# Binder design against Nodulation protein D 2

The target was Nodulation protein D 2 from Alphaproteobacteria.

Target sequence: MSEIQLHRLDLNLLVTFEVLMDEGSVARAAEKLGKTPSAVSHALARLREQVGDPLMVKVGGKMQPSPFALTLIEEVRPILRSIQRVVAPPKTFDPATSTRTFRIAVPAIPSLINAVFARLSEDAPGVSLEWVGLGPHVYAAVADERIDLGFLGADKQLPEGLVEHVMPPLTRYTFMRRGHPALGNWGKKAWLDWPHVVVGLSDAARQTVEDSIKRDGLNRRIGAHIPEFSGIGPLLSGSNMLATNLKPFLGADITTYGLVWRPPPVDLPTITFRFFWSARLTADPGNRWLREIVIGAFEALCDDAKGLHDG

Starting binder: MLTDEDAEAFIRRNRAGSAAALSERRDRLRRGESVDDIDPSEYITDPDFTDEEIEDIAAFLMLEVIFEL

Predicted starting complex, target first:
């Protein structure tokens, strides 16, 4: 096994490689780097020699990454970001002129999406926001700076290297259409008599959660299993289904679809959530701008929810 | 790398143990107790998965608890 000396590695080749992977063409990468296409092609050829892999190959007239390149870029990106922070830390962030891409792992709540993009449209038209899925990977991805801002339950100790903003506890309510028959004698029997809408990622996960509910002595019927919160409002307004969920997660849809709510007739604990980011990004002005917008928008949803009264 | 298909297969094979872990977590939260020491591997033994993979799947199931009910 050969040992590579850092002083013999041309780090500028990795910079060119990242831009090429991001742009998907030599011409666009050359434009972004202020170089000729031949200079970019030369840099790629030199990197191929150093790592022993083609990295990018032409397939059907398009440049495609090799399997090794796909693995390499995931390691290279955080390293280059760390080097840049050490050598030339960003002193300012101007939303009006930035073309930065941010990645966030928060629930895709329609009211939250609308509030965040209203701010981006006004203040940061060149910024791109990638809304990534929630999953087991989120803590590690935020710690590695592959995701700029995460949002998960606050019941687990925060992993090392992260900084959190803990939200106040939230209470679940059972939502239904105005005029629902269950309203006449609301309680556990009514809650069990009608089918429920649940939001979840997979059928097996949903079945496991339902099994745990059965262990608590509750055997409800599921009328719909949907992947997104945006489906709750339409489904409830057009049916006699029930949905037990959080007011901020429904947001403006409560009013838009004329929903009413009642305390669930089961003893459900409050849920506490947190936003979190890498400690290394706490002083980054772009990350600060991003998290202030997203956290502020969610706080506004929570405040709006406190003002809702069953009509 | 743990895939969505691997997680689905694990959940399907280990429903009873996973449901028990979720029920215990909910009970502790109701009592205001810590859930940090609930180890999914104590409820589930699966030779096809490492303890780390089981913990990652359990953390994903805990996200589903957010959307529970």
């Amino acid at each position: 096994m050969s040992e590579i000396q850092l002083h013999r590695l041309d780090l500028n080749l990795l910079v060119t490689f990242e831009v090429l992977m991001d742009e998907g063409s030599v011409a666009r990468a050359a434009e972004k780097l202020g170089k000729t296409p031949s200079a970019v092609s030369h840099a790629l050829a030199r990197l191929r020699e150093q790592v022993g892999d083609p990295l990018m190959v032409k397939v059907g007239g398009k440049m495609q990454p090799s399997p090794f390149a796909l693995t390499l870029i995931e390691e290279v990106r955080p390293i280059l970001r760390s080097i840049q922070r050490v050598v030339a830390p960003p002193k300012t962030f101007d939303p009006a002129t930035s073309t930065r891409t941010f990645r966030i792992a928060v629930p895709a709540i329609p009211s939250l999406i609308n509030a965040v993009f209203a701010r981006l449209s006004e203040d940061a038209p060149g910024v791109s926001l990638e809304w990534v899925g929630l999953g087991p990977h989120v803590y590690a991805a935020v710690a590695d700076e592959r995701i700029d801002l995460g949002f998960l339950g606050a019941d687990k100790q925060l992993p090392e290297g992260l900084v959190e903003h803990v939200m106040p506890p939230l209470t679940r309510y059972t939502f239904m259409r105005r005029g629902h028959p269950a309203l006449g004698n609301w309680g556990k029997k009514a809650w069990l008599d009608w089918p429920h809408v649940v939001v979840g990622l997979s059928d097996a996960a949903r079945q496991t959660v339902e099994d745990s509910i059965k262990r608590d002595g509750l055997n409800r019927r599921i009328g719909a299993h949907i992947p997104e919160f945006s489906g709750i409002g339409p489904l409830l307004s057009g049916s006699n289904m029930l949905a037990t969920n959080l007011k901020p997660f429904l947001g403006a849809d409560i009013t838009t679809y004329g929903l009413v709510w009642r305390p669930p007739p089961v003893d459900l604990p409050t849920i506490t959530f947190r936003f979190f980011w890498s400690a290394r990004l706490t002083a980054d002005p772009g990350n600060r701008w991003l998290r202030e917008i997203v956290i502020g928008a969610f706080e506004a949803l929570c405040d709006d929810a406190k003002g809702l009264h069953d009509g | 790398m743990l895939t969505d298909e691997d997680a689905e297969a694990f959940i399907r094979r280990n429903r009873a143990g996973s449901a028990a872990a979720l029920s215990e977590r909910r009970d502790r939260l109701r009592r205001g107790e810590s859930v940090d020491d609930i180890d999914p591997s104590e409820y589930i033994t699966d030779p096809d998965f490492t303890d780390e993979e089981i913990e990652d799947i359990a953390a994903f199931l805990m996200l589903e608890v957010i959307f529970e009910l």

All structures and binding outcomes here were computed predictions, not lab measurements.

## E42D

The predicted grip of the E42D candidate neither tightened nor loosened appreciably. Binder Glu42 sat in a loop with no lasting target contact, so shortening it while keeping its charge plausibly mattered little. The candidate could not be placed reliably on the target, and the starting design remained the incumbent.

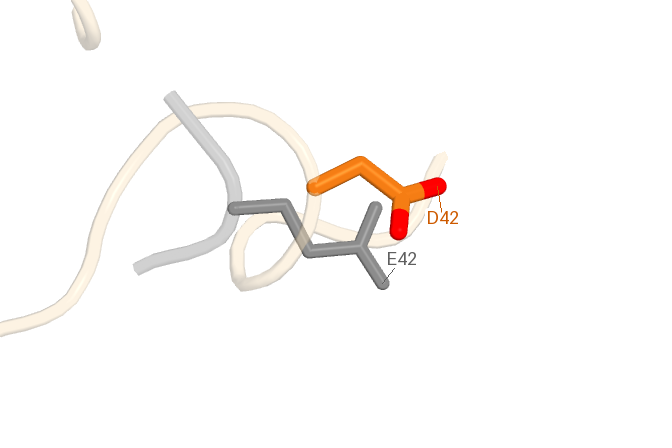
E42D, with the old side chain gray and the new one orange; target residues, blue in close-ups, were too distant to draw. Only one of the repeated predictions is pictured each time, with dashes for its possible hydrogen bonds; only those that persist from model to model count as bonds in the text.

## S23A

Binding-wise, S23A was predicted to be greatly improved. In the binder's first helix, Ser23 had rested against target Arg215 and hydrogen-bonded to target Asp216. Alanine kept only the Arg215 contact. Elsewhere, binder Arg12 reached target Ala204, and binder Arg25 and Val35 met target Lys156, although some hydrophobic contacts disappeared.

Alanine favors helices more than serine does, which may have outweighed the lost hydrogen bond. This candidate became the incumbent.

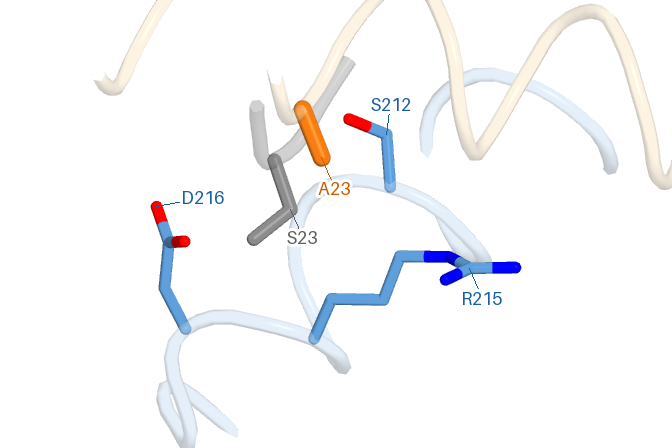
S23A beside target Ser212, Arg215 and Asp216.

## L61S

L61S left the design a far weaker binder in the prediction. Leu61, in the binder's second helix, had packed against target Ala205, whereas the serine version had no dependable placement. A small polar residue probably supported both that packing and the helix poorly. Leucine stayed.

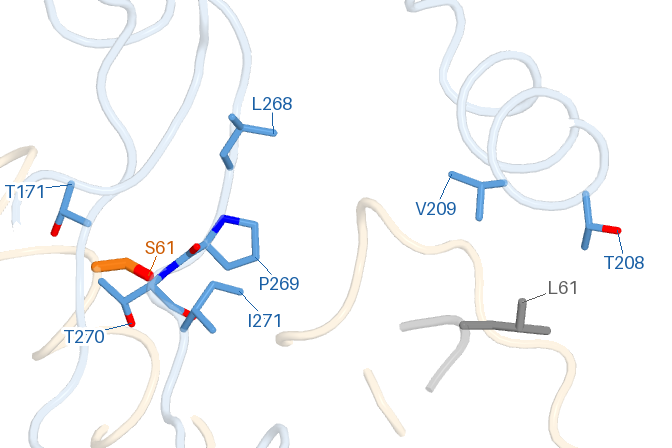
L61S laid onto the earlier design's pose, with target residues including Thr208, Val209 and Leu268.

## A20T

The modelled grip of A20T loosened. Binder Ala20, in the first helix, had only grazed target Arg215, while threonine hydrogen-bonded to it. Binder Asp56 also gained a salt bridge to target Lys156, but binder Arg30 and Ile66 lost their packing against target Asp267 and Phe273, respectively.

Those losses, or the poor helical fit of a beta-branched residue, may have cost more than the new bonds offered. The change was dropped.

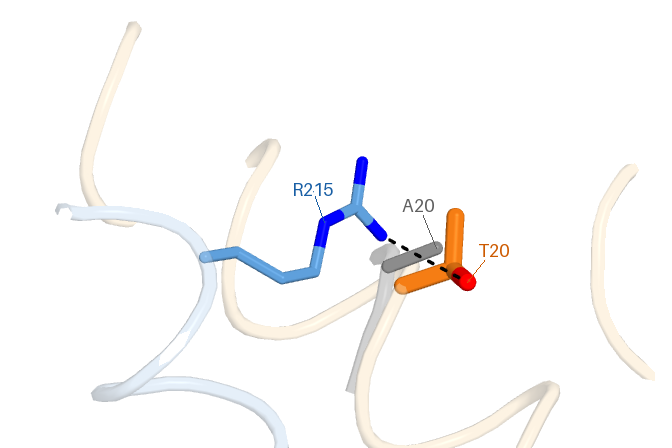
A20T beside target Arg215.

## R12M

Predicted binding was severely impaired by R12M. Arg12, in the binder's first helix, had leaned on target Ala204, and no trustworthy arrangement emerged with methionine. Since methionine can also provide such packing, that contact alone did not explain the result; the lost charge may have mattered. The incumbent stood.

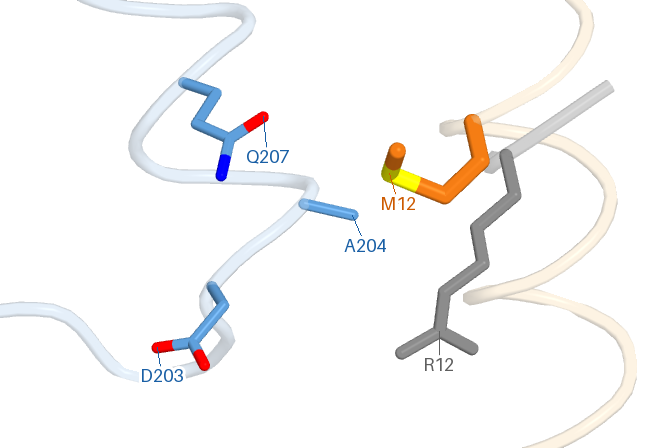
R12M near target Asp203, Ala204 and Gln207.

## D36E

D36E made for a much weaker predicted binder. Asp36, in a binder loop, had hydrogen-bonded to the backbone of target Gln157. Glutamate kept the charge but added a methylene, perhaps too much reach for that geometry, though the candidate's position was too uncertain to tell. Aspartate was retained.

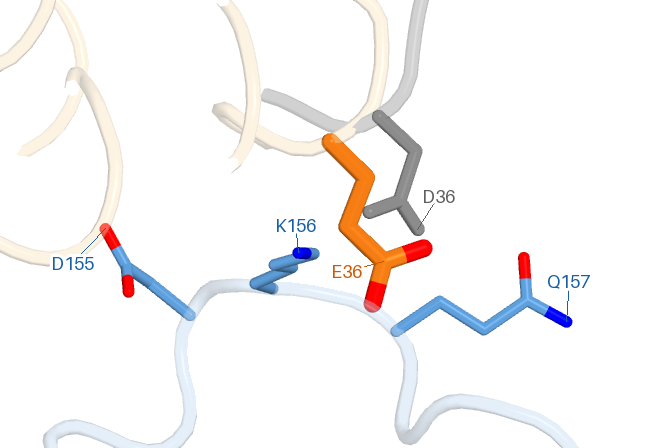
D36E near target Asp155, Lys156 and Gln157.

## L69E

The computed grip of L69E loosened sharply. The binder's terminal Leu69 had nestled against target Ile213, Leu218 and Leu268, and the glutamate version found no convincing placement. In this sequence, a charge beside that hydrophobic patch may have gone uncompensated. The incumbent was kept.

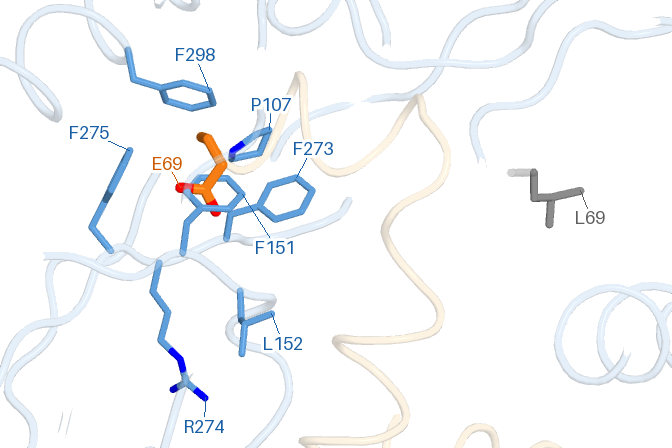
L69E laid onto the earlier design's pose, with target residues including Phe151, Leu152 and Phe273.

## E68Y

Binding-wise, E68Y was improved in the prediction. At the end of the binder's second helix, Glu68 had touched target Val198 and Val209 and hydrogen-bonded to target His225, but it lay near the like-charged target Glu210.

Tyrosine kept the valine contacts and the backbone hydrogen bond to target Arg220. It also packed against target Glu210, Ile213 and His225, and hydrogen-bonded to Glu210 instead of His225. Replacing repulsion with a hydrogen bond while covering more hydrophobic surface likely explained the gain. The incumbent now carried S23A/E68Y.

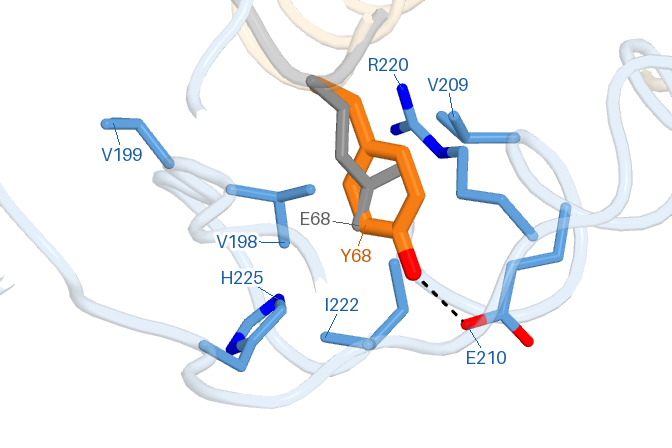
E68Y among target residues including Val198, Val209, Glu210 and His225.

## L2I/L22R

L2I/L22R left a far weaker binder by prediction. Binder Leu2, in the N-terminal loop, had contacted target Pro136, while binder Leu22, in the first helix, lay against target Val209 and Ser212. The candidate had no reliable bound arrangement. Pushing arginine's charge into a packed site was a plausible cause, but neither change was tested alone. Both were discarded.

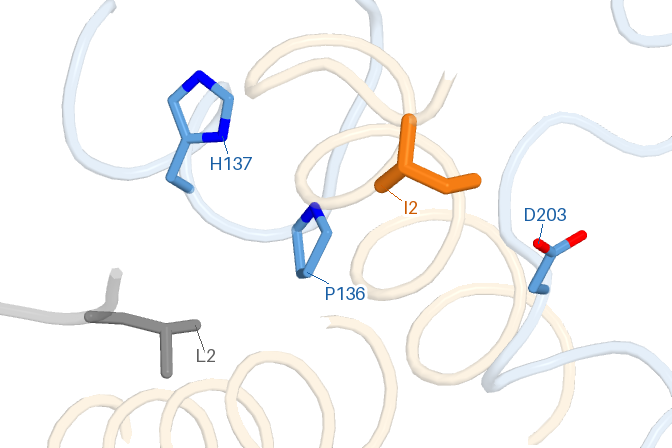
L2I laid onto the earlier design's pose, near target Pro136, His137 and Asp203.

## L22M

The predicted grip of L22M slackened greatly. Methionine preserved binder Leu22's contacts with target Val209 and Ser212 and added target Thr208, so local contacts did not explain the drop. Farther off, binder Met1 and Arg25 lost packing against target Arg146 and Lys156, respectively. Leucine's shape may have seated the first helix better, and it stayed.

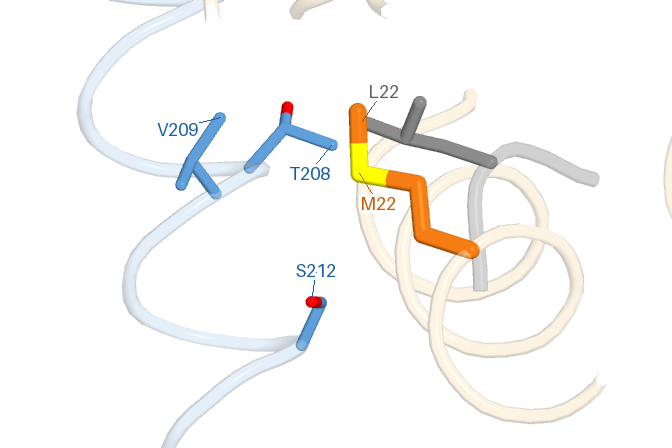
L22M beside target Thr208, Val209 and Ser212.

## A20L/R26V

Modelled binding was badly impaired for A20L/R26V. Both changes lay in the binder's first helix. Leu20 made no persistent contact where alanine had brushed target Arg215. Binder Arg26 had hydrogen-bonded to target Ser212, packed against target Ile213 and formed a salt bridge with target Asp216; valine instead touched target Thr208 and Val209.

Losing that polar network probably hurt, although the effect of A20L could not be separated. Neither change was kept.

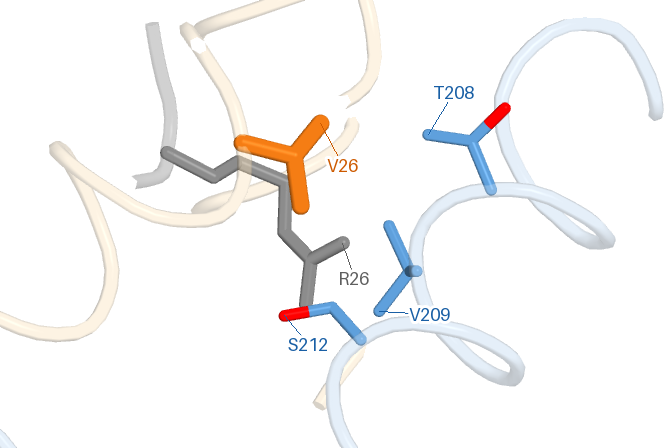
R26V, with the old binder laid onto the new pose, near target Thr208, Val209 and Ser212.

## L22F/L61M

L22F/L61M yielded a much weaker computed binder. In the binder's first helix, Phe22 lost leucine's hold on target Val209 and Ser212. In its second, Met61 kept the contact with target Ala205 and added target Thr208. The aromatic ring may have fitted poorly, but either change could have contributed. Both leucines remained.

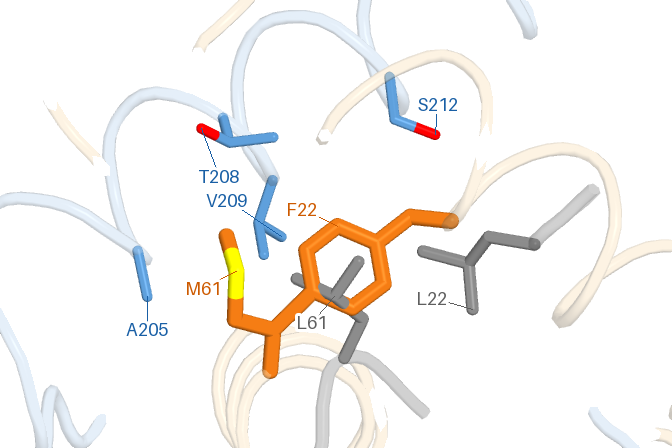
L22F/L61M with target Ala205, Thr208, Val209 and Ser212.

## V35Y

The expected grip of V35Y loosened drastically. Val35, in a binder loop, had contacted target Asp155 and Lys156, whereas tyrosine touched only Asp155. Neighboring binder Asp36 also lost its hydrogen bond and packing with target Gln157, suggesting that the bulky ring displaced the loop. The incumbent held.

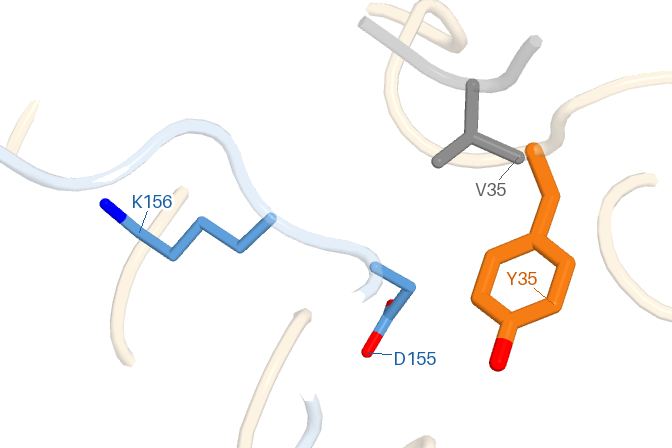
V35Y beside target Asp155 and Lys156.

## A21L/L69E

Binding-wise, A21L/L69E was predicted to be improved. Position 21, in the binder's first helix, had no stable target contact before or after. Binder Glu69 kept leucine's packing against target Ile213 and backbone hydrogen bond to target Arg220, while adding contact with target Leu268 and a salt bridge to target Arg172.

That pairing could have compensated for the charge, yet L69E alone had fared badly earlier. Binder Tyr68 may now have positioned the terminus differently, or Leu21 may have helped indirectly; no candidate separated these possibilities. Both changes joined the incumbent.

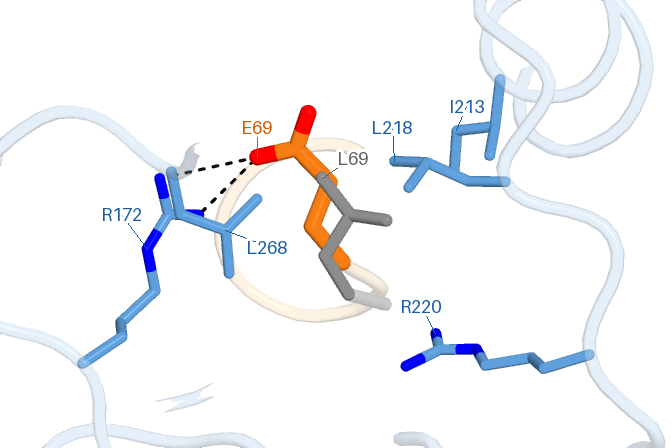
L69E among target Arg172, Ile213, Leu218, Arg220 and Leu268.

## S18L/E64V

S18L/E64V left the design about an equally good binder in the prediction. Position 18, in the binder's first helix, only skimmed target Thr208 with either residue. In the second helix, binder Glu64 had hydrogen-bonded to the backbone of target Leu201 and Ser202. Valine lost those bonds but packed against target Leu201 and Val209, possibly an even trade, though S18L could also have contributed. The incumbent was retained.

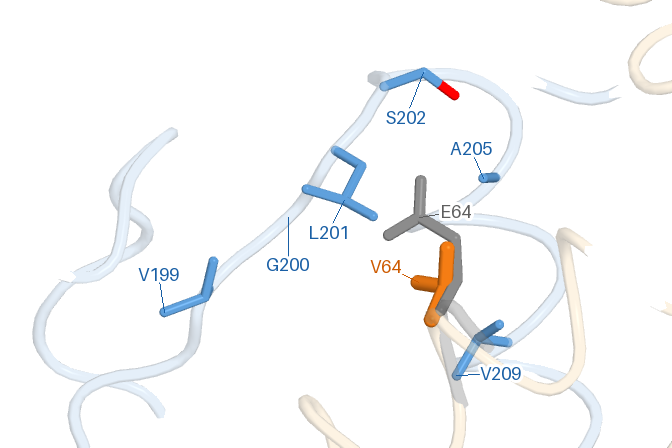
E64V near target residues including Leu201, Ser202, Ala205 and Val209.

## S23A/E68Y/A21L/L69E

The best design carried these changes and was predicted to bind far better than the start.

Final binder: MLTDEDAEAFIRRNRAGSAALLAERRDRLRRGESVDDIDPSEYITDPDFTDEEIEDIAAFLMLEVIFYE

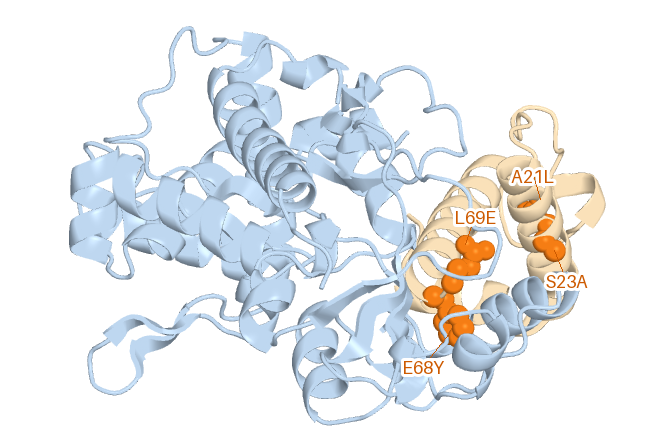
The final complex, with the target pale blue, the binder pale orange and the changed side chains as orange spheres.

The predictions favored hydrophobic and aromatic side chains along the binder's second helix: Phe60 against target Pro136 and Leu201, Leu61 against target Ala205, and Phe67 among target Phe229, Phe249 and Phe273. Binder position 68 preferred tyrosine to an acid beside target Glu210. Binder Glu69, paired with target Arg172, was favored only in the candidate that also had Tyr68 and Leu21.

On the binder's first helix, the favored design used long, basic side chains to reach target acids, pairing Arg15 with target Asp211, and Arg26 and Arg30 with target Asp216. It also held Arg12, Leu22 and small alanines at 20 and 23.

The predictions argued against replacing binder Leu22, even with methionine, against serine at 61, and against enlarging the loop residues Val35 and Asp36, whose compact side chains appeared to suit the target's Asp155 to Gln157 loop.